# Antibody Fv mutants against a cytidine and deoxycytidylate deaminase domain containing protein

Target sequence: MCQQHISAFVYDKRGRLLSSGQNSYIKTHPLQARIAAEVGEPHKVFLHAEVAALVKCDWDKAHRILVTRYNKQGKPLLAKPCKVCHQIIGMTNIKIVEHT

Starting Fv, with heavy (HC) and light (LC) chains each numbered sequentially: VH: QVQLVQSGAEVKKPGSSVKVSCKASGYTFTNRNMHWVRQAPGQGLEWIGYIIPRYGNAEYNQKFKDKATITADESTNTAYMELSSLRSEDTAVYYCARSGNGLNYWGQGTLVTVSS VL: DIQMTQSPSTLSASVGDRVTITCSASSSLQLLHWYQQKPGKAPKLLIYTVDMLKSGVPARFSGSGSGTEFTLTISSLQPDDFATYYCHQDQYLPYTFGQGTKVEVK

Predicted structure:
Amino acid sequence: MCQQHISAFVYDKRGRLLSSGQNSYIKTHPLQARIAAEVGEPHKVFLHAEVAALVKCDWDKAHRILVTRYNKQGKPLLAKPCKVCHQIIGMTNIKIVEHT
Amino acid sequence: QVQLVQSGAEVKKPGSSVKVSCKASGYTFTNRNMHWVRQAPGQGLEWIGYIIPRYGNAEYNQKFKDKATITADESTNTAYMELSSLRSEDTAVYYCARSGNGLNYWGQGTLVTVSS
Amino acid sequence: DIQMTQSPSTLSASVGDRVTITCSASSSLQLLHWYQQKPGKAPKLLIYTVDMLKSGVPARFSGSGSGTEFTLTISSLQPDDFATYYCHQDQYLPYTFGQGTKVEVK
Repeated sequence: MCQQHISAFVYDKRGRLLSSGQNSYIKTHPLQARIAAEVGEPHKVFLHAEVAALVKCDWDKAHRILVTRYNKQGKPLLAKPCKVCHQIIGMTNIKIVEHT
Repeated sequence: QVQLVQSGAEVKKPGSSVKVSCKASGYTFTNRNMHWVRQAPGQGLEWIGYIIPRYGNAEYNQKFKDKATITADESTNTAYMELSSLRSEDTAVYYCARSGNGLNYWGQGTLVTVSS
Repeated sequence: DIQMTQSPSTLSASVGDRVTITCSASSSLQLLHWYQQKPGKAPKLLIYTVDMLKSGVPARFSGSGSGTEFTLTISSLQPDDFATYYCHQDQYLPYTFGQGTKVEVK
């Protein structure tokens, strides 16, 4: 099974970078665990890139999020938010969700 | 321009109840959880609980589980906290506070005085 | 419950002083926040997630720490900074605050 390298970048309305984050197949995070429990998927405790980025920014300023995904060879893959990431993005002012 | 406007001060007798309101504006009410925090005179801050307005579920500090009832009305963008069986030690300022990273906006507070 | 112990409980300081307030938690935390409260006013968020400065808060405020030990620093105390400061965790239920640190005029 090929592990994915997912990064997330959060921008304000003026296009300034507010924060970034990366997924982990090893590290857990308490915000990840809290959101996962709220959406009925308490087993999804490993850190997602979107959560890693959003824990470090002002959710009222967040406007756009770019999510990138690459395989182990560094080639880009389509990245799409999961249920946990969809929930936390909905808790912000983000209007634009982009994948590359 | 996020605003949380709470109902006015209350003076109550022991054994009665009170319902404090917190009207929200300047954001989509169902997007954020609403917390309640109390502060007794000269004391620190104590978390009571929160409501998830989208789902209508509330979570409580067990200390207040039999004292406080937290609700929300999406049609009026208003959160409520009802305190029952009031005692003099329930005298405090009660704040509503909206979640973000941390509690990033607070209401002005509602003084509830319980005196015999 | 996570106990949050602030030190000192009261601090006398002068304008221009470097002020350091500590918060000690009974368990390791990553979701720790700092608030300022003035008499008769609601608390105001200063720092979220240990070290992230809220927009509009002066740059003289900073947060640091990890594990169970956290610090709020005011690099050069201003007249507007005489207030009570609280640490707060929203990682484990029930969410808890420190007992507060009052910063007052020397």

All structures and binding effects described here were computed, and none was measured.

## HC S99E + N101Q

The first mutant, HC S99E + N101Q, was predicted to bind more strongly than the starting design. Both positions lay in CDR-H3. HC Ser99 had made no steady contact, whereas Glu99 formed a salt bridge with target Arg34, though it also sat near the like charge of target Glu38. HC Asn101 had hydrogen-bonded to the target backbone at Leu54, Val55 and Cys57 and rested against Val55 and Trp59. The longer Gln101 bonded to the backbone at Cys57 and Trp59 and still lay against Trp59.

Elsewhere, HC Asn104, LC Tyr48 and LC Thr49 lost contacts with target Asp60, Cys57 and Val55, respectively. The new salt bridge or the shifted backbone bonds may have outweighed those losses, but this mutant could not separate them. Both mutations entered the baseline.

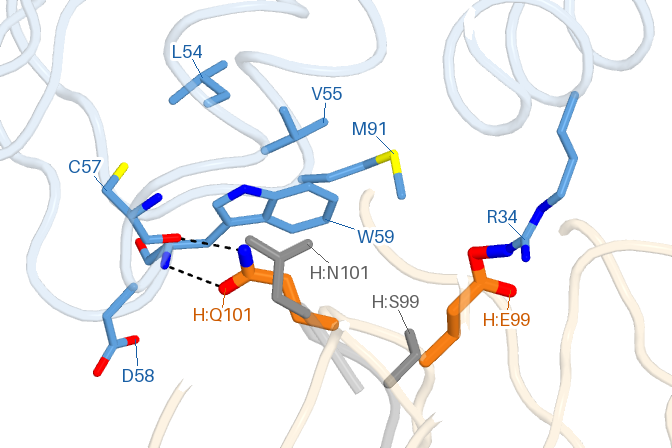
HC S99E + N101Q near target Arg34, Cys57 and Trp59, with old side chains in gray, new ones in orange and target residues in blue. In every panel, a dashed line is a polar contact in that particular model; the discussion ignores those that don't recur across predictions.

## HC R98M

My reading of the prediction was that HC R98M left binding about unchanged. In CDR-H3, Arg98 had formed a salt bridge with target Asp60, and the uncharged Met98 found no lasting partner. The bridge apparently contributed little, as can happen when water competes for both charges. The baseline kept Arg98.

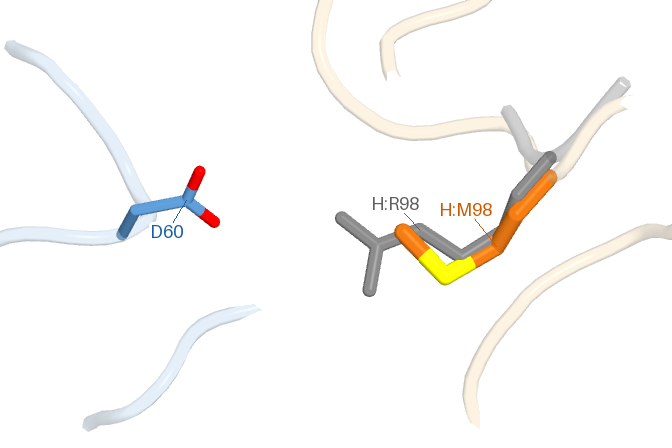
HC R98M beside target Asp60.

## LC Y95F

With LC Y95F, the Fv ranked alongside the baseline in predicted binding. Tyr95, in CDR-L3, had only grazed target Arg34, while Phe95 settled against it. An aromatic ring is a natural neighbor for arginine, and the hydroxyl seemed dispensable here, but the closer fit brought no clear gain. Tyr95 stayed.

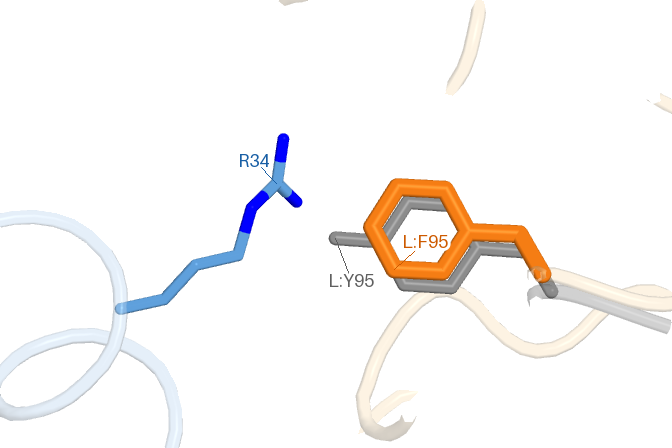
LC Y95F beside target Arg34.

## HC R32H

Owing to HC R32H, the modelled complex strengthened. Arg32, in CDR-H1, had made a salt bridge with target Asp60, hydrogen-bonded to the backbone of target Met91 and leaned on that residue. His32 kept only the packing against Met91, and HC Arg98 also lost its bridge to Asp60.

The contacts alone did not explain the gain. Possibly a compact, mostly neutral ring was easier to settle beside methionine than a long, charged side chain. His32 joined the baseline.

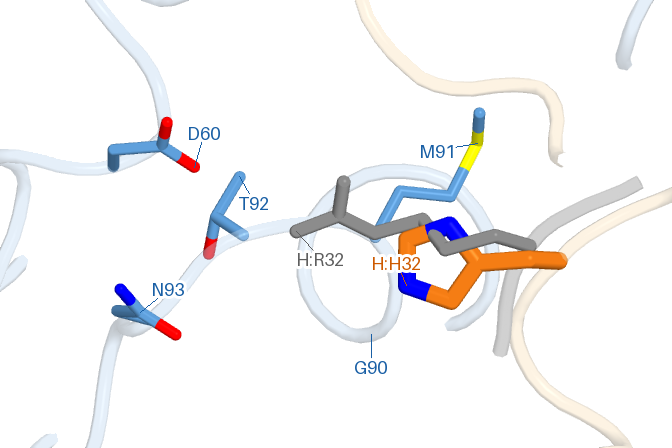
HC R32H near target Asp60, Gly90 and Met91.

## HC R54K

On this prediction, HC R54K made no real difference to binding. Arg54, in CDR-H2, had hydrogen-bonded to target Gln87, and Lys54 did the same. Both offer a hydrogen-bond donor on a long, flexible chain, which probably made them interchangeable. Arg54 was retained.

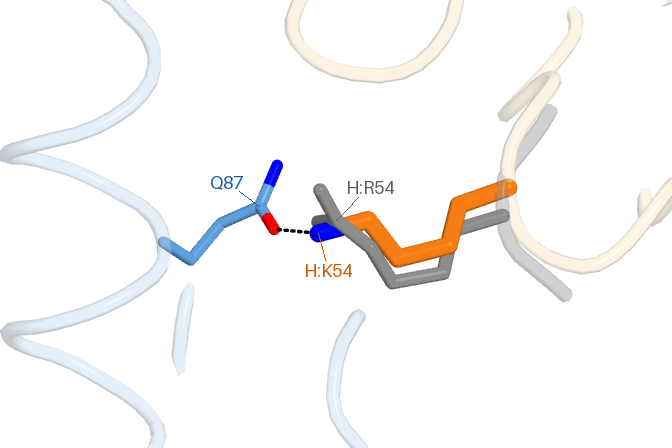
HC R54K beside target Gln87.

## LC Y48D

The LC Y48D change was neutral for computed binding. Framework residue Tyr48 had only brushed target Cys57 and Asp58, and Asp48 made no steady contact. Nearby, LC Lys54 gained salt bridges with target Asp58 and Asp60, and the backbone of LC Ser55 bonded to Asp58. The backbone of LC Asp90 lost its bond to target Arg34. These shifts may have cancelled out, or each may have mattered little. The baseline was unchanged.

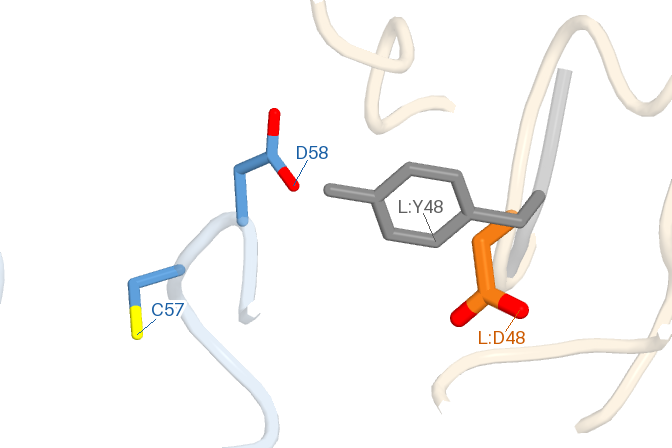
LC Y48D near target Cys57 and Asp58.

## HC R54M + Q101N

HC R54M + Q101N was evaluated next, and was predicted to bind more weakly than the baseline. Met54, with no side-chain donor, lost the bond to target Gln87. The shorter Asn101 kept its packing and backbone bond at target Trp59 but lost the bond to the Cys57 backbone.

HC His32 and LC Tyr48 gained bonds to the target backbone at Met91 and Cys57, respectively, and HC Arg98 regained its bridge to target Asp60, evidently without compensating. Either mutation could have caused the decline, and neither was kept.

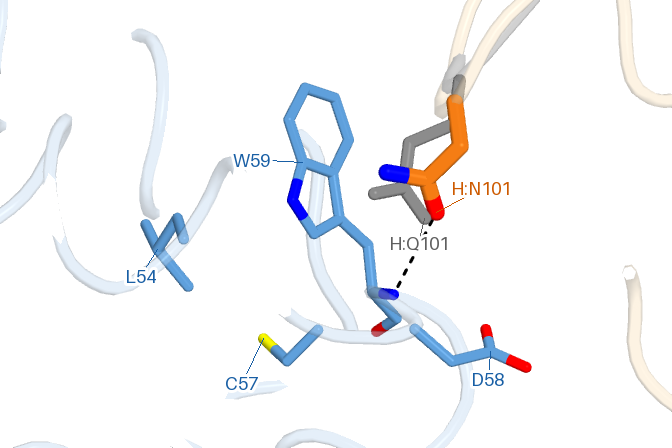
The HC Q101N mutation of this pair, near target Leu54, Cys57, Asp58 and Trp59.

## HC I52F + Q101N

I took from the model that HC I52F + Q101N weakened binding greatly. Ile52, in CDR-H2, had lain against target Glu38, and the larger Phe52 touched both Glu38 and Gln87, while HC Tyr50 lost its packing on Glu38. This time Asn101 preserved the contacts of Gln101 with target Cys57 and Trp59. HC His32 again bonded to the target Met91 backbone, HC Arg98 bridged to target Asp60, and LC Tyr48 met target Cys57.

The phenyl ring may have crowded Tyr50 away from Glu38, although Phe52 was not tested alone. Both mutations were dropped.

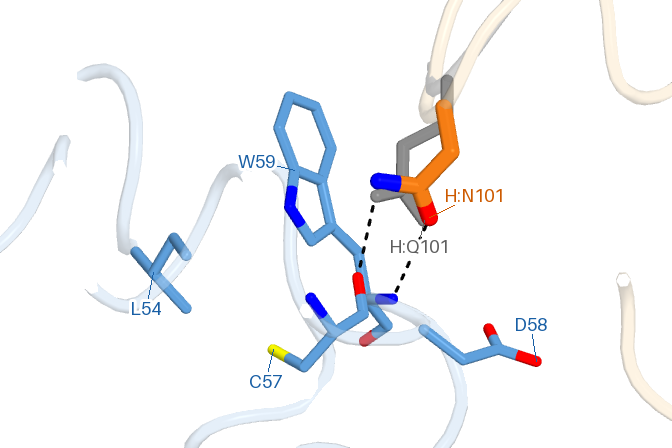
HC Q101N as modelled in this double mutant, with target Leu54, Cys57, Asp58 and Trp59.

## HC Y50D

With HC Y50D, the Fv fell far below the baseline in predicted binding. Tyr50, in CDR-H2, had both hydrogen-bonded to target Glu38 and packed against it. Asp50 did neither and placed a negative charge close to that glutamate. Swapping a complementary partner for a repulsive one likely explained the size of the drop. Tyr50 stayed.

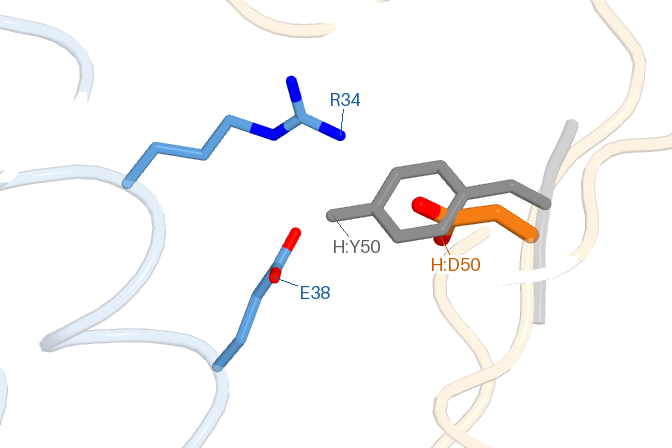
HC Y50D near target Arg34 and Glu38.

## LC Y95R

After LC Y95R, the modelled complex held about as well as before. In the current baseline, Tyr95 hydrogen-bonded to target Arg34 and lay against it. Arg95 instead formed a salt bridge with target Glu38 while approaching the positive charge of Arg34. With opposite charges so close together on this target helix, the new attraction may have just offset the repulsion and lost contacts. The mutation was not adopted.

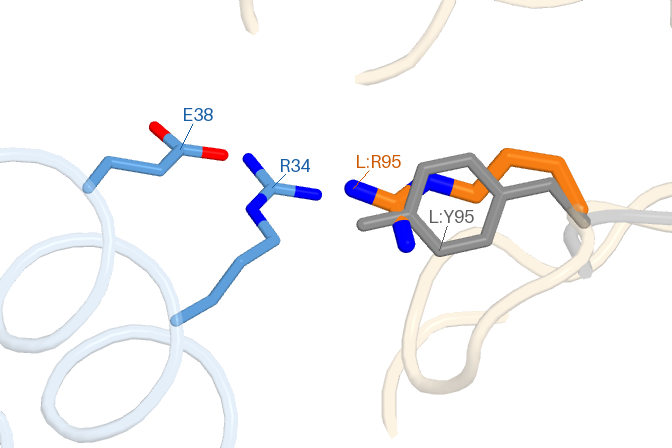
LC Y95R near target Arg34 and Glu38.

## HC G100S

By this calculation, HC G100S left binding much the same. Gly100, in CDR-H3, had made only glancing contact with target Trp59 and Met91. Ser100 added a hydrogen bond to the Met91 backbone. There seemed to be room for a small polar side chain, though its bond may only have repaid the cost of shedding water. Gly100 remained.

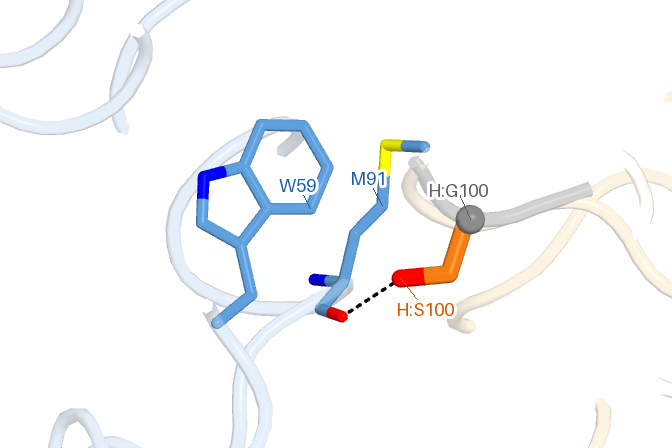
HC G100S near target Trp59 and Met91.

## HC Q101N

The HC Q101N change, made alone, hurt predicted binding. Asn101 still lay against target Trp59 but lost the bonds that Gln101 had made to the backbone at Cys57 and Trp59. LC Tyr48 picked up bonds to the target backbone at Cys57 and Asp58, and LC Leu31 met target Leu31.

Glutamine's extra methylene probably let its amide reach this target loop more comfortably, even though asparagine had managed the same bonds in one earlier model. The result suggested that Gln101 had contributed to the first mutant's gain, and that its removal explained at least part of the decline in both double mutants carrying Q101N. The baseline kept Gln101.

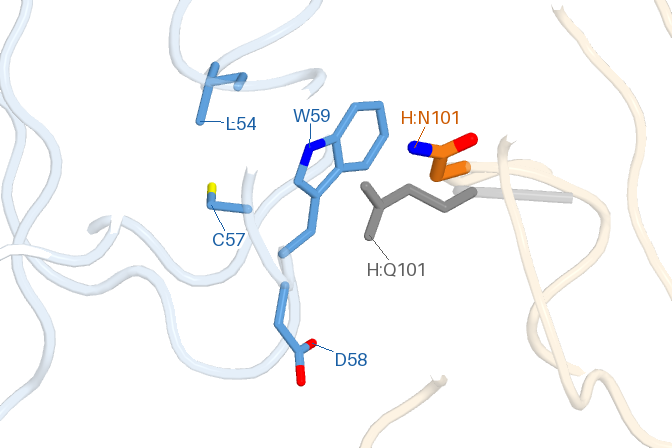
HC Q101N alone, near target Leu54, Cys57, Asp58 and Trp59.

## HC Y50R

When evaluated, HC Y50R was predicted to bind about as strongly as the baseline. Arg50 preserved the packing against target Glu38 and replaced the tyrosine's hydrogen bond with a salt bridge, but came near the like charge of target Arg34. Set beside Asp50, this suggested that the position needed a side chain able to cover Glu38 and donate a hydrogen bond to it. Tyr50 was retained.

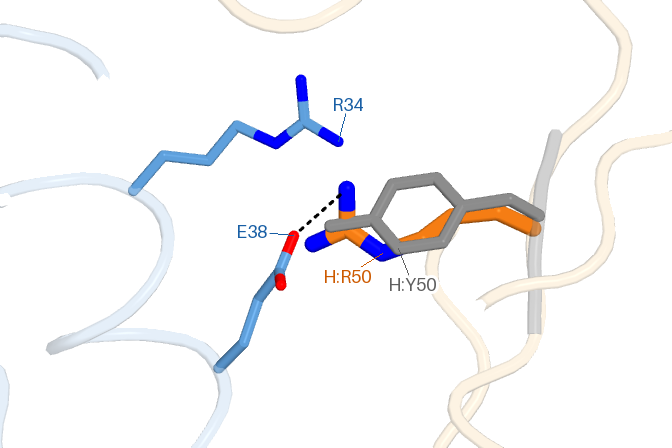
HC Y50R near target Arg34 and Glu38.

## HC Y50W + R54L

My expectation from the model was that HC Y50W + R54L weakened binding. Trp50 spread across target Arg34 and Glu38 but lacked the tyrosine's hydrogen bond to Glu38. Leu54 only skimmed target Gln87, to which Arg54 had bonded. LC Tyr48 gained a bond to the target Cys57 backbone. Both mutations gave up a polar interaction, a plausible cause of the decline, but their shares could not be separated. Neither was carried forward.

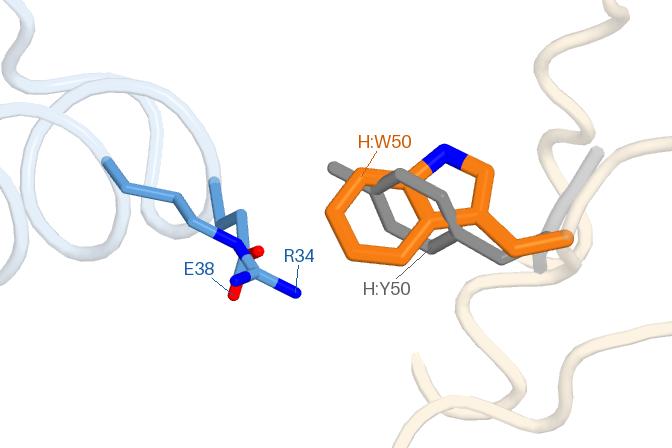
The HC Y50W mutation of this pair, near target Arg34 and Glu38.

## LC Q91L

With LC Q91L, the Fv ranked below the baseline in computed binding. Gln91, in CDR-L3, had rested on target Pro30, and Leu91 reached both Pro30 and target Leu31. LC Tyr92 also gained contact with Pro30, while LC Leu31 lost it. Leucine would ordinarily suit such a nonpolar patch, and the contacts gave no clear reason for the result, unless the branched side chain displaced a better-placed neighbor. Gln91 stayed.

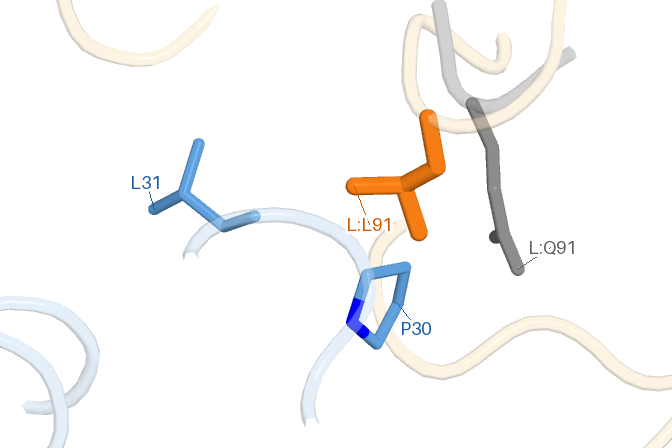
LC Q91L near target Pro30 and Leu31.

## LC Y95E

Owing to LC Y95E, the modelled complex weakened. Glu95 formed a salt bridge with target Arg34 in place of the tyrosine's hydrogen bond and packing. However, Arg34 already had HC Glu99 and LC Asp90 as partners, and target Glu38 lay nearby. Since phenylalanine and arginine had both been tolerated at this position, excess negative charge seemed a likelier cause than loss of the tyrosine itself. The mutation was discarded.

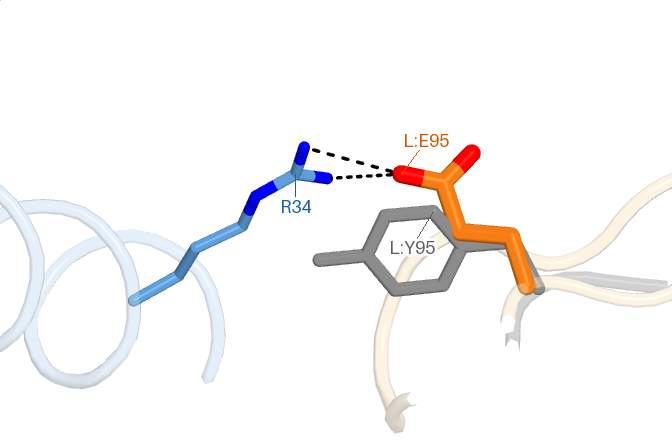
LC Y95E beside target Arg34.

## LC D90T

On this prediction, LC D90T made binding stronger. Asp90, in CDR-L3, had held target Arg34 through a salt bridge and a hydrogen bond from its own backbone. Thr90 kept only the backbone bond. LC Leu31 gained contact with target Leu31, and HC Glu99 no longer sat close to target Glu38.

With Glu99 still paired to Arg34, the aspartate's charge may have been redundant, and removing it perhaps eased the crowding of acidic groups. Thr90 entered the baseline.

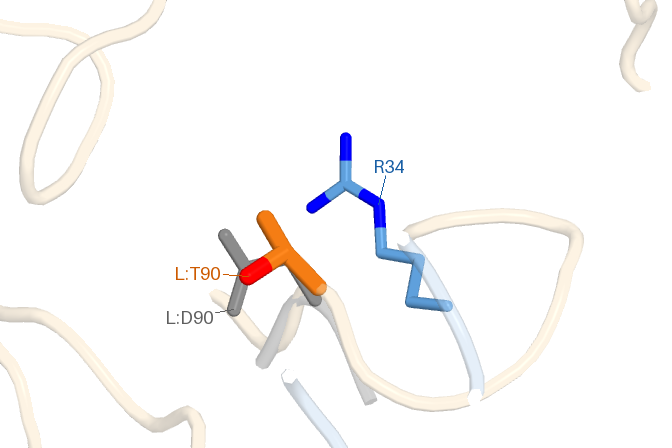
LC D90T beside target Arg34.

## HC G100E

The HC G100E change hurt predicted binding severely. Where Gly100 had scarcely met target Trp59 and Met91, Glu100 pressed against Trp59 and brought its charge close to target Asp60. HC Tyr55 gained contact with target Lys83. Because serine had been tolerated, the cost probably came from glutamate's charge or bulk more than from losing glycine's flexibility. Gly100 was kept.

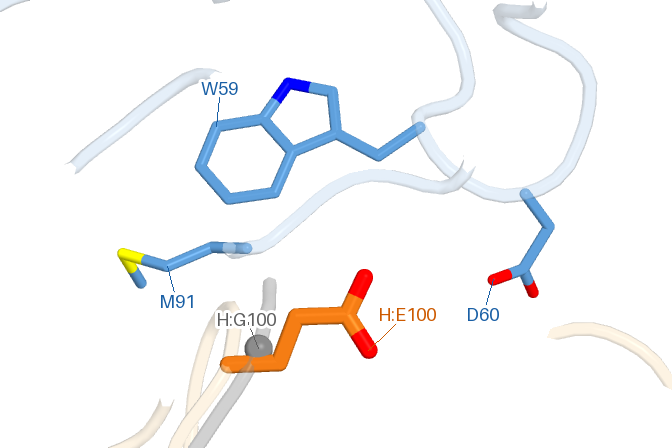
HC G100E near target Trp59, Asp60 and Met91.

## The resulting Fv

The best design carried HC R32H + S99E + N101Q and LC D90T. It was predicted to bind far better than the starting Fv, and its interface was modelled with confidence.

Final sequence: VH: QVQLVQSGAEVKKPGSSVKVSCKASGYTFTNHNMHWVRQAPGQGLEWIGYIIPRYGNAEYNQKFKDKATITADESTNTAYMELSSLRSEDTAVYYCAREGQGLNYWGQGTLVTVSS VL: DIQMTQSPSTLSASVGDRVTITCSASSSLQLLHWYQQKPGKAPKLLIYTVDMLKSGVPARFSGSGSGTEFTLTISSLQPDDFATYYCHQTQYLPYTFGQGTKVEVK

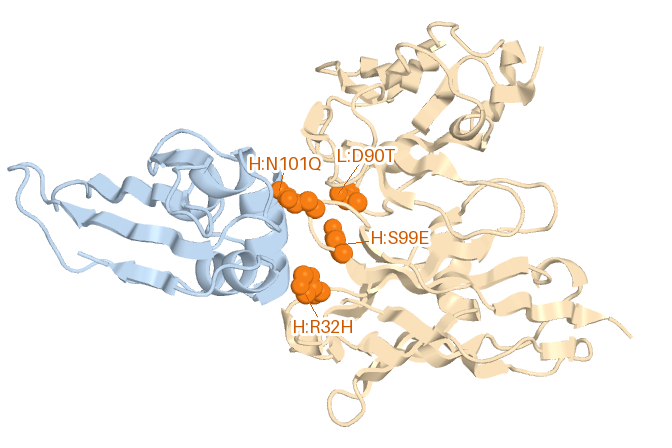
The whole final complex, with the target in pale blue, the Fv in pale orange and side chains that differ from the start as orange spheres.

## What the target wants from a binder

The predictions favored a balanced set of partners for the target's Arg34 and Glu38. Arg34 was held by an acid at HC 99, a residue never tested alone, by the backbone of a neutral threonine at LC 90, and by tyrosine at LC 95, where phenylalanine or arginine did about as well. Glu38 favored a long hydrogen-bond donor at HC 50, tyrosine or arginine, supported by HC Asn33 and Ile52.

At the target's Cys57 to Trp59 loop, the models preferred glutamine to asparagine at HC 101, with a small residue at HC 100. They preferred histidine to arginine at HC 32, against target Met91, and accepted arginine or lysine at HC 54 for target Gln87. LC Gln30, Leu31 and Gln91 covered target Pro30.

The predictions argued most strongly against acids at HC 50 and HC 100, near target Glu38 and Asp60. They also disfavored acids at LC 90 and LC 95, and leucine at LC 91. Phenylalanine at HC 52, tryptophan at HC 50 and nonpolar residues at HC 54 were suspect, but appeared only in double mutants. Salt bridges to target Asp60 seemed dispensable, and an added contact was no guarantee of better predicted binding.